Scientist: The binder covers a surface of helices and loops on the response regulatory domain of Dictyostelium discoideum hybrid signal transduction histidine kinase M.

Target: NILLVEDNLVNAKIAMTVLRKHNFRVELSKNGQLAMERIKQSHSSFDLILMDIHMPVMDGITCSKLTRKFETEHGLKHLPIIALTADATTGHKNLCLEAGCNEFMSKPLDYALLISLLKKLV

Starting antibody Fv: VH: EVQLVESGGGLVQPGGSLRLSCAASGFTFSDRFMTWVRQAPGKGLEWVSVIDFDDVTNYADSVKGRFTISRHNSKNTLFLQMNSLRAEDTAVYYCARAMGSGGFDVWGQGTTVTVSS VL: DIQMTQSPSSLSASVGDRVTITCRASQSIKLFLNWYQQKPGKAPKLLIFASSNLQTGAPSRFSGSGSGTDFTLTISSLQPEDFATYYCQQGYDPQPYTFGQGTKLEIK

Backbone model:
Amino acid sequence: NILLVEDNLVNAKIAMTVLRKHNFRVELSKNGQLAMERIKQSHSSFDLILMDIHMPVMDGITCSKLTRKFETEHGLKHLPIIALTADATTGHKNLCLEAGCNEFMSKPLDYALLISLLKKLV
Amino acid sequence: EVQLVESGGGLVQPGGSLRLSCAASGFTFSDRFMTWVRQAPGKGLEWVSVIDFDDVTNYADSVKGRFTISRHNSKNTLFLQMNSLRAEDTAVYYCARAMGSGGFDVWGQGTTVTVSS
Amino acid sequence: DIQMTQSPSSLSASVGDRVTITCRASQSIKLFLNWYQQKPGKAPKLLIFASSNLQTGAPSRFSGSGSGTDFTLTISSLQPEDFATYYCQQGYDPQPYTFGQGTKLEIK
């Protein structure tokens, strides 16, 4: 069961279609704030988070930081977070990792690579 | 330059108290999770406690109720108040900066606590 | 608690050797595995975080791999300054975070 955090509805639909074809259950949150609300409600129901970094309202860096805060405060096991970003610079990658992301993937997504990574993490 | 410097260790009798301090510099202290990790003589590493950037805390079961982690953000200082000390609390105590994903990316030099009669 | 078991407990190797240290978790920790180097009398130093990410400033001869329960730290060509004890640590369950027992690496 995957939480997809993505504000672009075309990208979200493509990702959800591919993931569902490979037998993943996927729930969409359209921004970081909606994602945080769902995480606080049902953290244990998710196995992994796909986190788009560039989003309105609350970006993926902030959402990742707040997820780790919530987990630590409540003694919860950490959900894997894969950052999805068009910015592949070393500095940006380090920011994602420092915020609590475990891996990152460059956009446009290589779905074969994504599926392979997801099978290792769930 | 990122630095963490611990102080306040020493020799104390069982049942006694000590307060450890950790002075931080070179980063925005108020934005980071901070932690204490200890290492008994000749032994491995043991996590002790963590404090988040909103002063919410968590503790290893072995120290719960006896140790209190706290921070003073305007002074860039982390503290560990250790009460009801036991011989098994004897260790080098490290202040460390936590990563959001559960690692510890910056460590101080450590301060030694010896609990003995 | 998640138990972390390192293998071997100690080893001796020559400069230039490829060295492999393993770490096994008692349950899946997904990718939440960190590696540290500790020299005698010094604090631990983070080498690898989240299984395979090299920490800034760590030498490129160090690499990490694995997921789930089995993880590996590799030194591709051992250098004299790599004499140290190496610890793995799971960052998956924060209550409590746990460390392996350590692997002492001695240079022949």

Colleague: Structures and outcomes alike are computed, not measured, with each effect coming from a comparison of predicted interfaces. Numbering runs sequentially along each chain. Binder residues carry VH or VL; all others are the target's. Each step is compared with the best design so far.

Scientist: How would you rate VL Gln95Asn?

Colleague: Neutral, most likely. Both amides only graze Gly75, so shortening this one changes little, although VH Asn58 loses its hydrogen bond to the Thr72 backbone. The starting design stays.

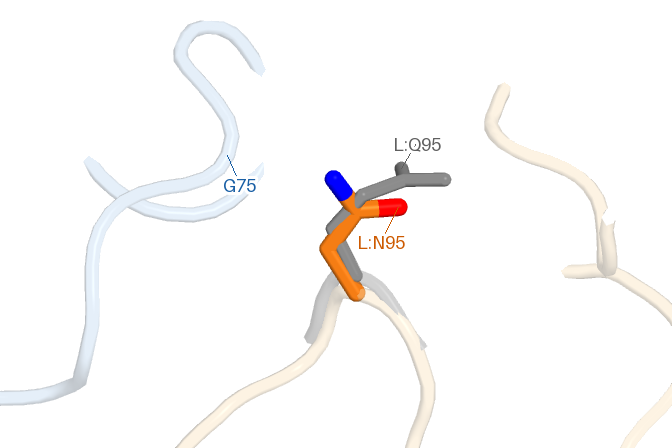
VL Gln95Asn beside Gly75, with the old side chain gray, the new one orange and target residues blue. Only one of the repeated predictions is pictured each time, with dashes for its possible hydrogen bonds; a bond that most other predictions lack is treated as absent in the text.

Scientist: Is VH Asp54Ala bad news?

Colleague: Yes, predicted binding suffers badly. The aspartate lies against helical Lys69 and forms a salt bridge with it. Alanine cannot pair with that charge, and no reliable pose emerges, suggesting the bridge is an anchor.

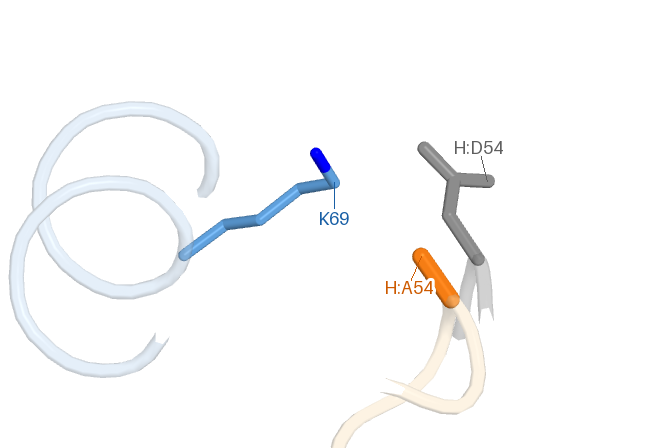
VH Asp54Ala beside Lys69.

Scientist: I'd like to know whether VH Phe33Val/VL Tyr97Asp hurts.

Colleague: It does, severely, in the prediction. VH Phe33 rests on Lys69 and Thr72, while VL Tyr97 hydrogen-bonds to His78. The variant has no dependable pose. Shorter side chains may not reach those partners, but neither edit can be blamed individually.

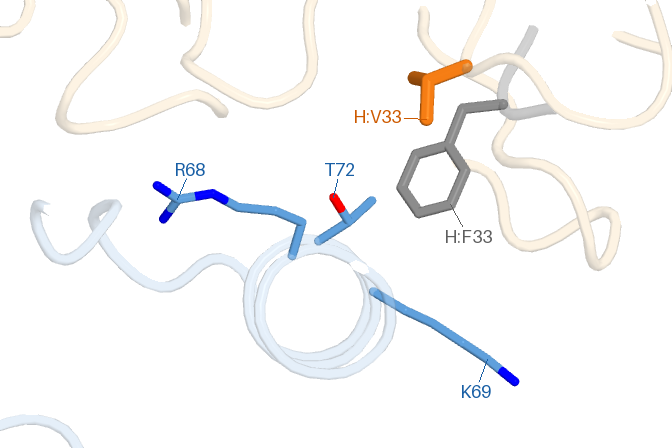
VH Phe33Val with Arg68, Lys69 and Thr72.

Scientist: Rate VH Gly100Asp/VL Ser52Ala.

Colleague: Very harmful, most likely. VH Gly100 skims Arg68, His78, Glu98 and the target's own Gly100; VL Ser52 just brushes Glu103. The variant's placement is uncertain. Aspartate might crowd the site or repel Glu98, though the pair hides each edit's share.

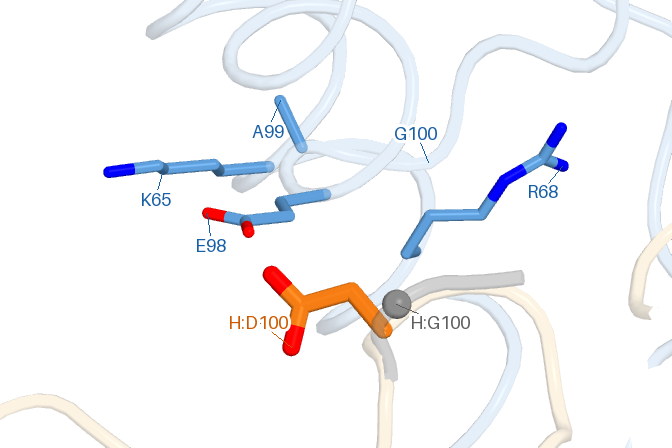
VH Gly100Asp with Arg68, Glu98 and target Gly100.

Scientist: Is VL Lys30Asp/VL Asn53Arg trouble?

Colleague: Yes, expected binding falls sharply, with no trustworthy pose. VL Lys30 hydrogen-bonds to the Asp47 backbone and leans on Pro80, while VL Asn53 hardly meets Asn102. Putting an acid near Asp47 could be the problem, as could arginine's bulk.

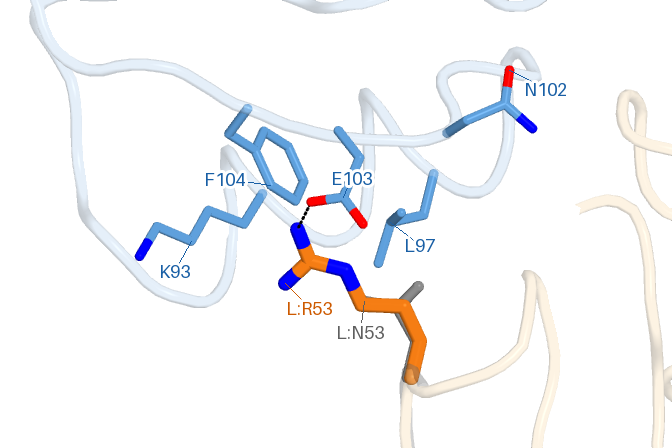
VL Asn53Arg with Leu97, Asn102 and Glu103.

Scientist: Tell me whether VH Phe33Tyr is a setback.

Colleague: Yes, it is predicted to bind worse. The tyrosine keeps Thr72 and hydrogen-bonds to the backbone of Arg68 and Lys69. However, both it and VH Asp52 stop packing on Lys69, and VL Phe32 leaves Arg68. The new bonds apparently don't repay that loss. We still hold the starting design.

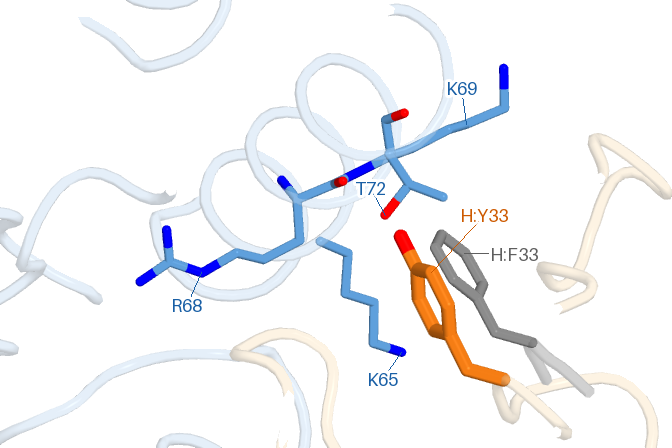
VH Phe33Tyr with Arg68, Lys69 and Thr72.

Scientist: Your rating for VH Asp52Ala?

Colleague: Beneficial, most likely, and it becomes the best design so far. The aspartate forms a salt bridge with Lys69 but also presses against negatively charged Glu73. Alanine only grazes Lys69, and VH Val56 now packs there. Relieving the repulsion plausibly outweighs losing the bridge and some contacts elsewhere, including the VL Gly91 backbone bond to His78.

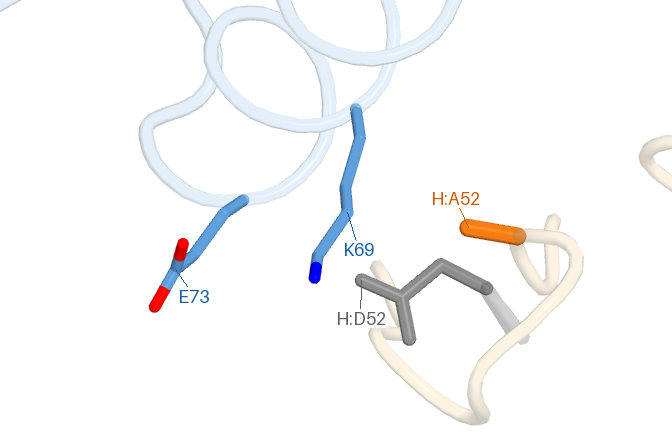
VH Asp52Ala with Lys69 and Glu73.

Scientist: Is VH Arg32Tyr/VH Gly100His bad for binding?

Colleague: Yes, the modelled drop is large. In the current design, VH Arg32 forms a salt bridge with Glu98, which tyrosine scarcely reaches. Histidine packs on Lys65 and Arg68, replacing the glycine's backbone hydrogen bond to Arg68. Either loss could matter.

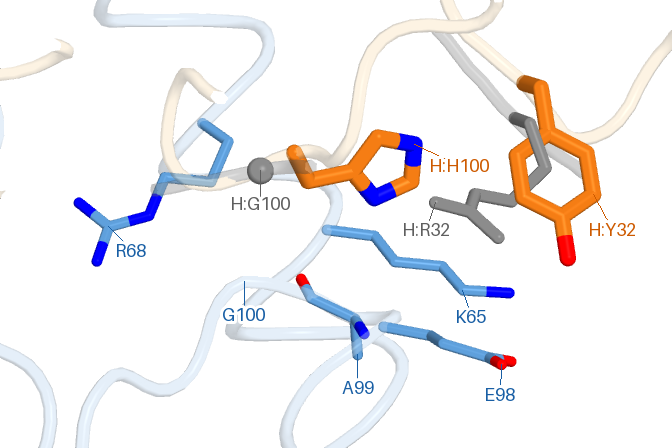
VH Arg32Tyr/VH Gly100His with Lys65, Arg68 and Glu98.

Scientist: I wonder whether VL Leu31Ile does harm.

Colleague: Neither harm nor good is predicted. Isoleucine keeps leucine's contacts with Asn102 and Leu121 and drops the one with Glu103. Either hydrophobic shape seems to serve, and leucine stays.

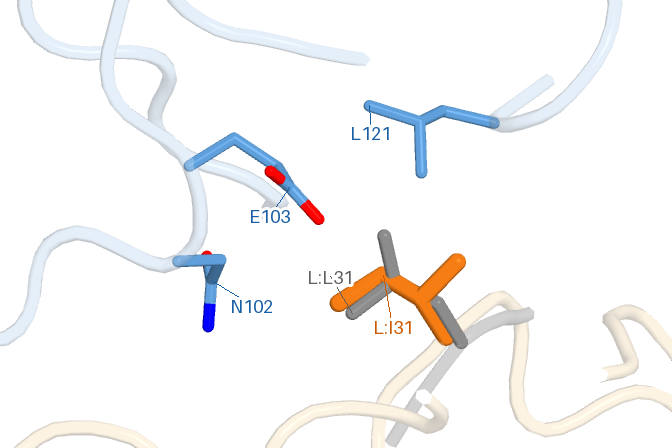
VL Leu31Ile with Asn102, Glu103 and Leu121.

Scientist: How do you rate VH Gly100Asp/VL Pro94Trp?

Colleague: Strongly harmful, most likely. The glycine's backbone bonds to Arg68, and the proline sits against loop residues Gly75 and Leu76. No convincing pose remains. Tryptophan may be too large, but this aspartate also appears in an earlier pair that loses its pose, so both are suspects.

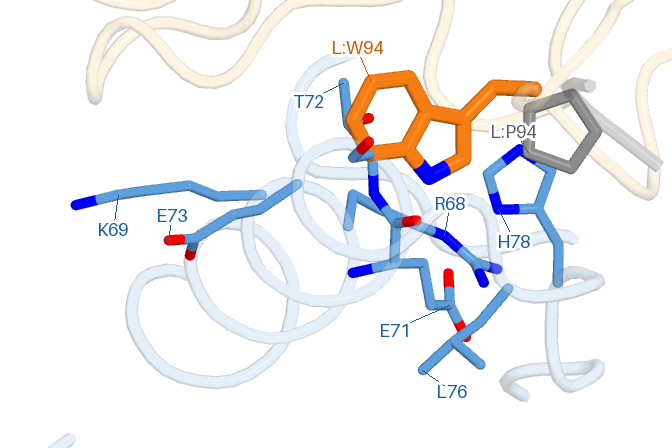
VL Pro94Trp laid onto the earlier design's pose, with Thr72, Leu76 and His78.

Scientist: Is VH Met99Thr/VL Pro96Ser bad news?

Colleague: No, good news: predicted binding rises, and both edits carry forward. Neither original residue touches the target consistently, nor does the serine, while threonine brushes Leu97 and Glu98. Elsewhere, VH Ser101 gains Arg68 and His78, and VH Val56 gains Thr72. The benefit may come indirectly from the loops settling differently.

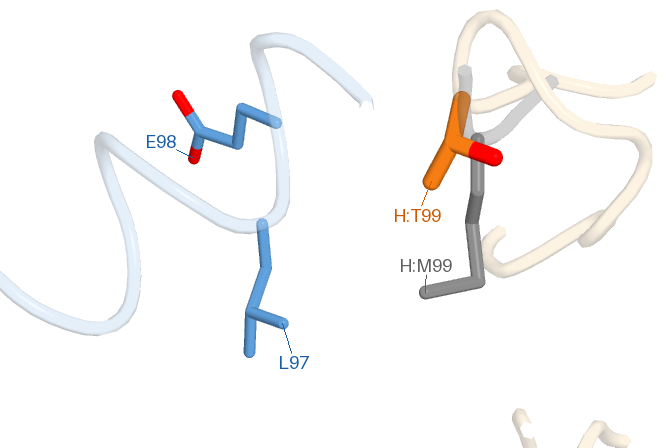
VH Met99Thr with Leu97 and Glu98.

Scientist: I'd like to know whether VH Asp31Phe/VH Ala52Pro costs anything.

Colleague: A great deal, by the prediction. Phenylalanine loses the aspartate's faint contact with Lys65, and proline meets Thr72 instead of Lys69. VH Asp54 and VH Val56 both stop packing on Lys69, so a distorted CDR-H2 is one possible explanation.

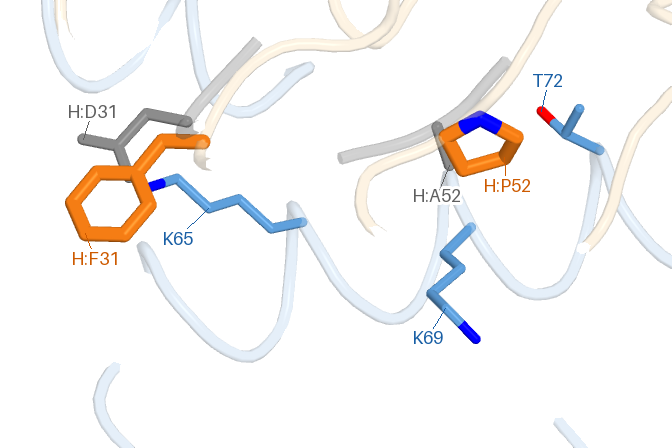
VH Asp31Phe/VH Ala52Pro with Lys65, Lys69 and Thr72.

Scientist: Rate VH Thr99Leu/VH Gly103Thr.

Colleague: Beneficial, most likely, making this the best design so far. Leucine packs against Leu97 and Glu98, which threonine only skims. VH Phe33 regains Thr72, although VH Ser101 loses contacts. Better hydrophobic cover of that helix is a plausible reason. VH residue 103 has no lasting target contact either way, but could contribute through loop shape.

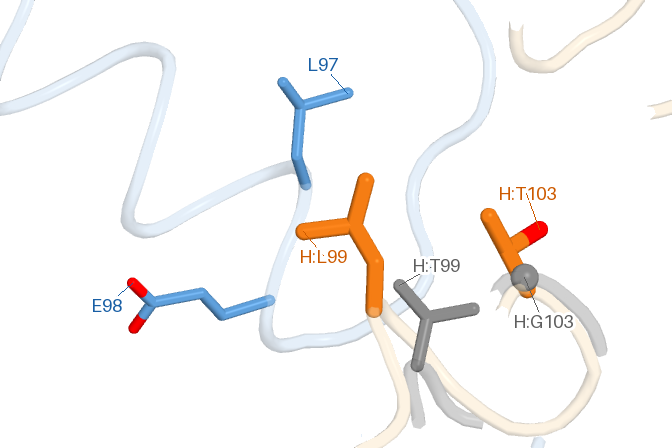
VH Thr99Leu/VH Gly103Thr with Leu97 and Glu98.

Scientist: Does VL Phe32Ala/VL Asp93Gly hurt?

Colleague: Yes, predicted binding suffers. The phenylalanine covers His78, Leu79, Pro80 and Asn102, and alanine holds none of them. Glycine keeps only a trace of the aspartate's contact with Lys77. VL Lys30 also shifts from Asp47 to Leu121. The missing ring looks the likelier cause, though it isn't tested alone.

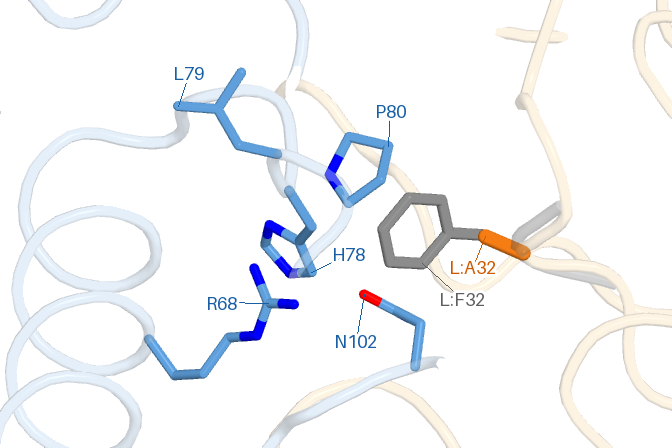
VL Phe32Ala with His78, Leu79, Pro80 and Asn102.

Scientist: Tell me whether VH Ala52Tyr/VH Ala98Gly is unfavorable.

Colleague: It is, with weaker binding expected. The alanine at VH 52 now rests on Lys69. Tyrosine instead takes Arg68 and Thr72, while VH Phe33 loses those residues and Lys69, suggesting the rings compete for space. VH residue 98 stays off the target, though glycine might loosen its loop.

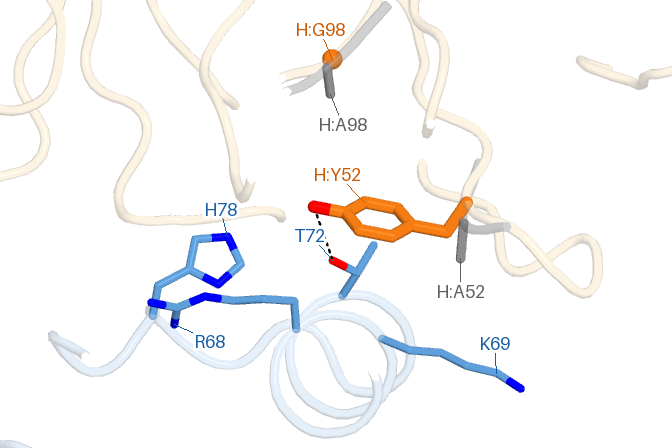
VH Ala52Tyr/VH Ala98Gly with Arg68, Lys69 and Thr72.

Scientist: Your rating for VH Phe53Trp/VL Tyr92Leu?

Colleague: Neutral, most likely, so neither is kept. Tryptophan retains Lys65 and Lys69 and adds Leu66, while VL Ser67 loses its bond to the Lys120 backbone. Leucine preserves tyrosine's packing on Lys77 and His78, along with the backbone-to-backbone hydrogen bond to His78, which needs no aromatic ring.

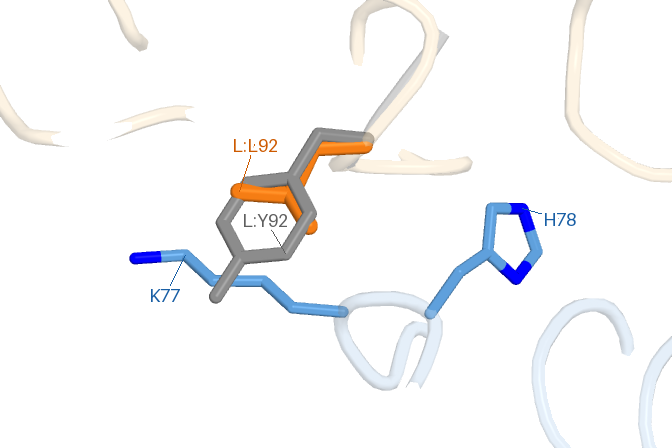
VL Tyr92Leu with Lys77 and His78.

Scientist: Is VL Pro94Leu bad news?

Colleague: Yes, modelled binding declines. Proline now nestles against Thr72, Gly75, Leu76 and His78, whereas leucine keeps only Thr72 and Gly75. Neighboring VL Gln95 loses its hold on Gly75, and VL Asn53 its bond to Glu103. Proline's compact, rigid ring probably shapes CDR-L3 to fit the target loop.

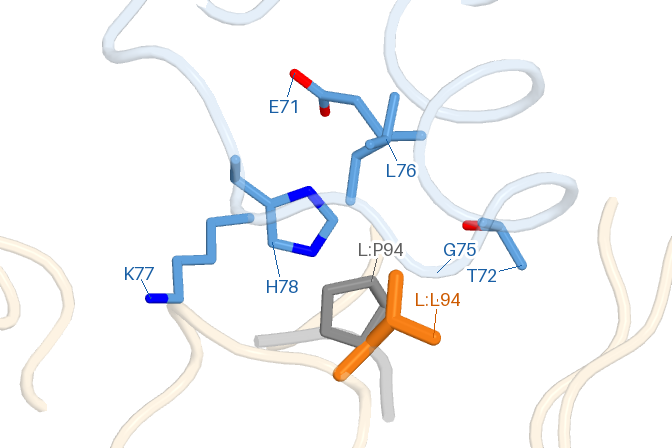
VL Pro94Leu with Thr72, Gly75, Leu76 and His78.

Scientist: Which design comes out best overall?

Colleague: The one carrying VH Asp52Ala/VH Met99Leu/VH Gly103Thr/VL Pro96Ser. It is predicted to bind far better than the start, and its modelled interface is confident.

Final design: VH: EVQLVESGGGLVQPGGSLRLSCAASGFTFSDRFMTWVRQAPGKGLEWVSVIAFDDVTNYADSVKGRFTISRHNSKNTLFLQMNSLRAEDTAVYYCARALGSGTFDVWGQGTTVTVSS VL: DIQMTQSPSSLSASVGDRVTITCRASQSIKLFLNWYQQKPGKAPKLLIFASSNLQTGAPSRFSGSGSGTDFTLTISSLQPEDFATYYCQQGYDPQSYTFGQGTKLEIK

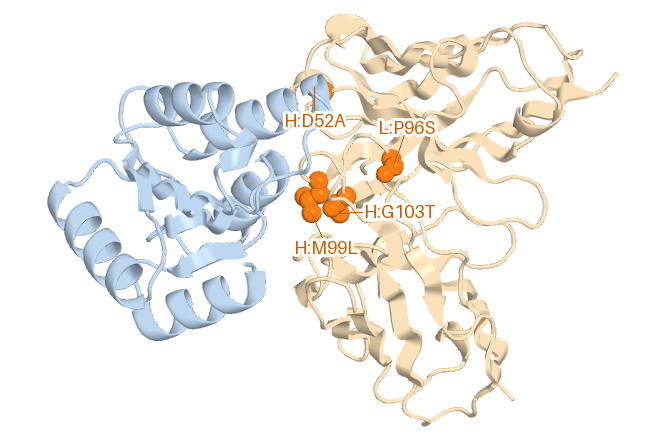
The whole final complex, with the target pale blue, the binder pale orange and side chains that differ from the start as orange spheres.

Scientist: So what does this target want from a binder?

Colleague: Along the helix from Lys65 to Glu73, the predictions favor aspartate at VH 54 to pair with Lys69, phenylalanine at VH 33, and small, uncharged alanine at VH 52. Around Leu97 and Glu98, they favor leucine at VH 99, arginine at VH 32 and glycine at VH 100, though that evidence comes from paired edits.

For the loop from Gly75 to Pro80, they favor proline at VL 94 and, less certainly, phenylalanine at VL 32, lysine at VL 30 and tyrosine at VL 97. VL 31, VL 92 and VH 53 appear to tolerate other hydrophobic side chains.

The predictions argue against an acid at VH 52 beside Glu73, a hydroxyl on the VH 33 ring, and probably added bulk at VH 52, VH 100 or VL 94. A new hydrogen bond or salt bridge seems worthwhile only when the surrounding packing and charges suit it.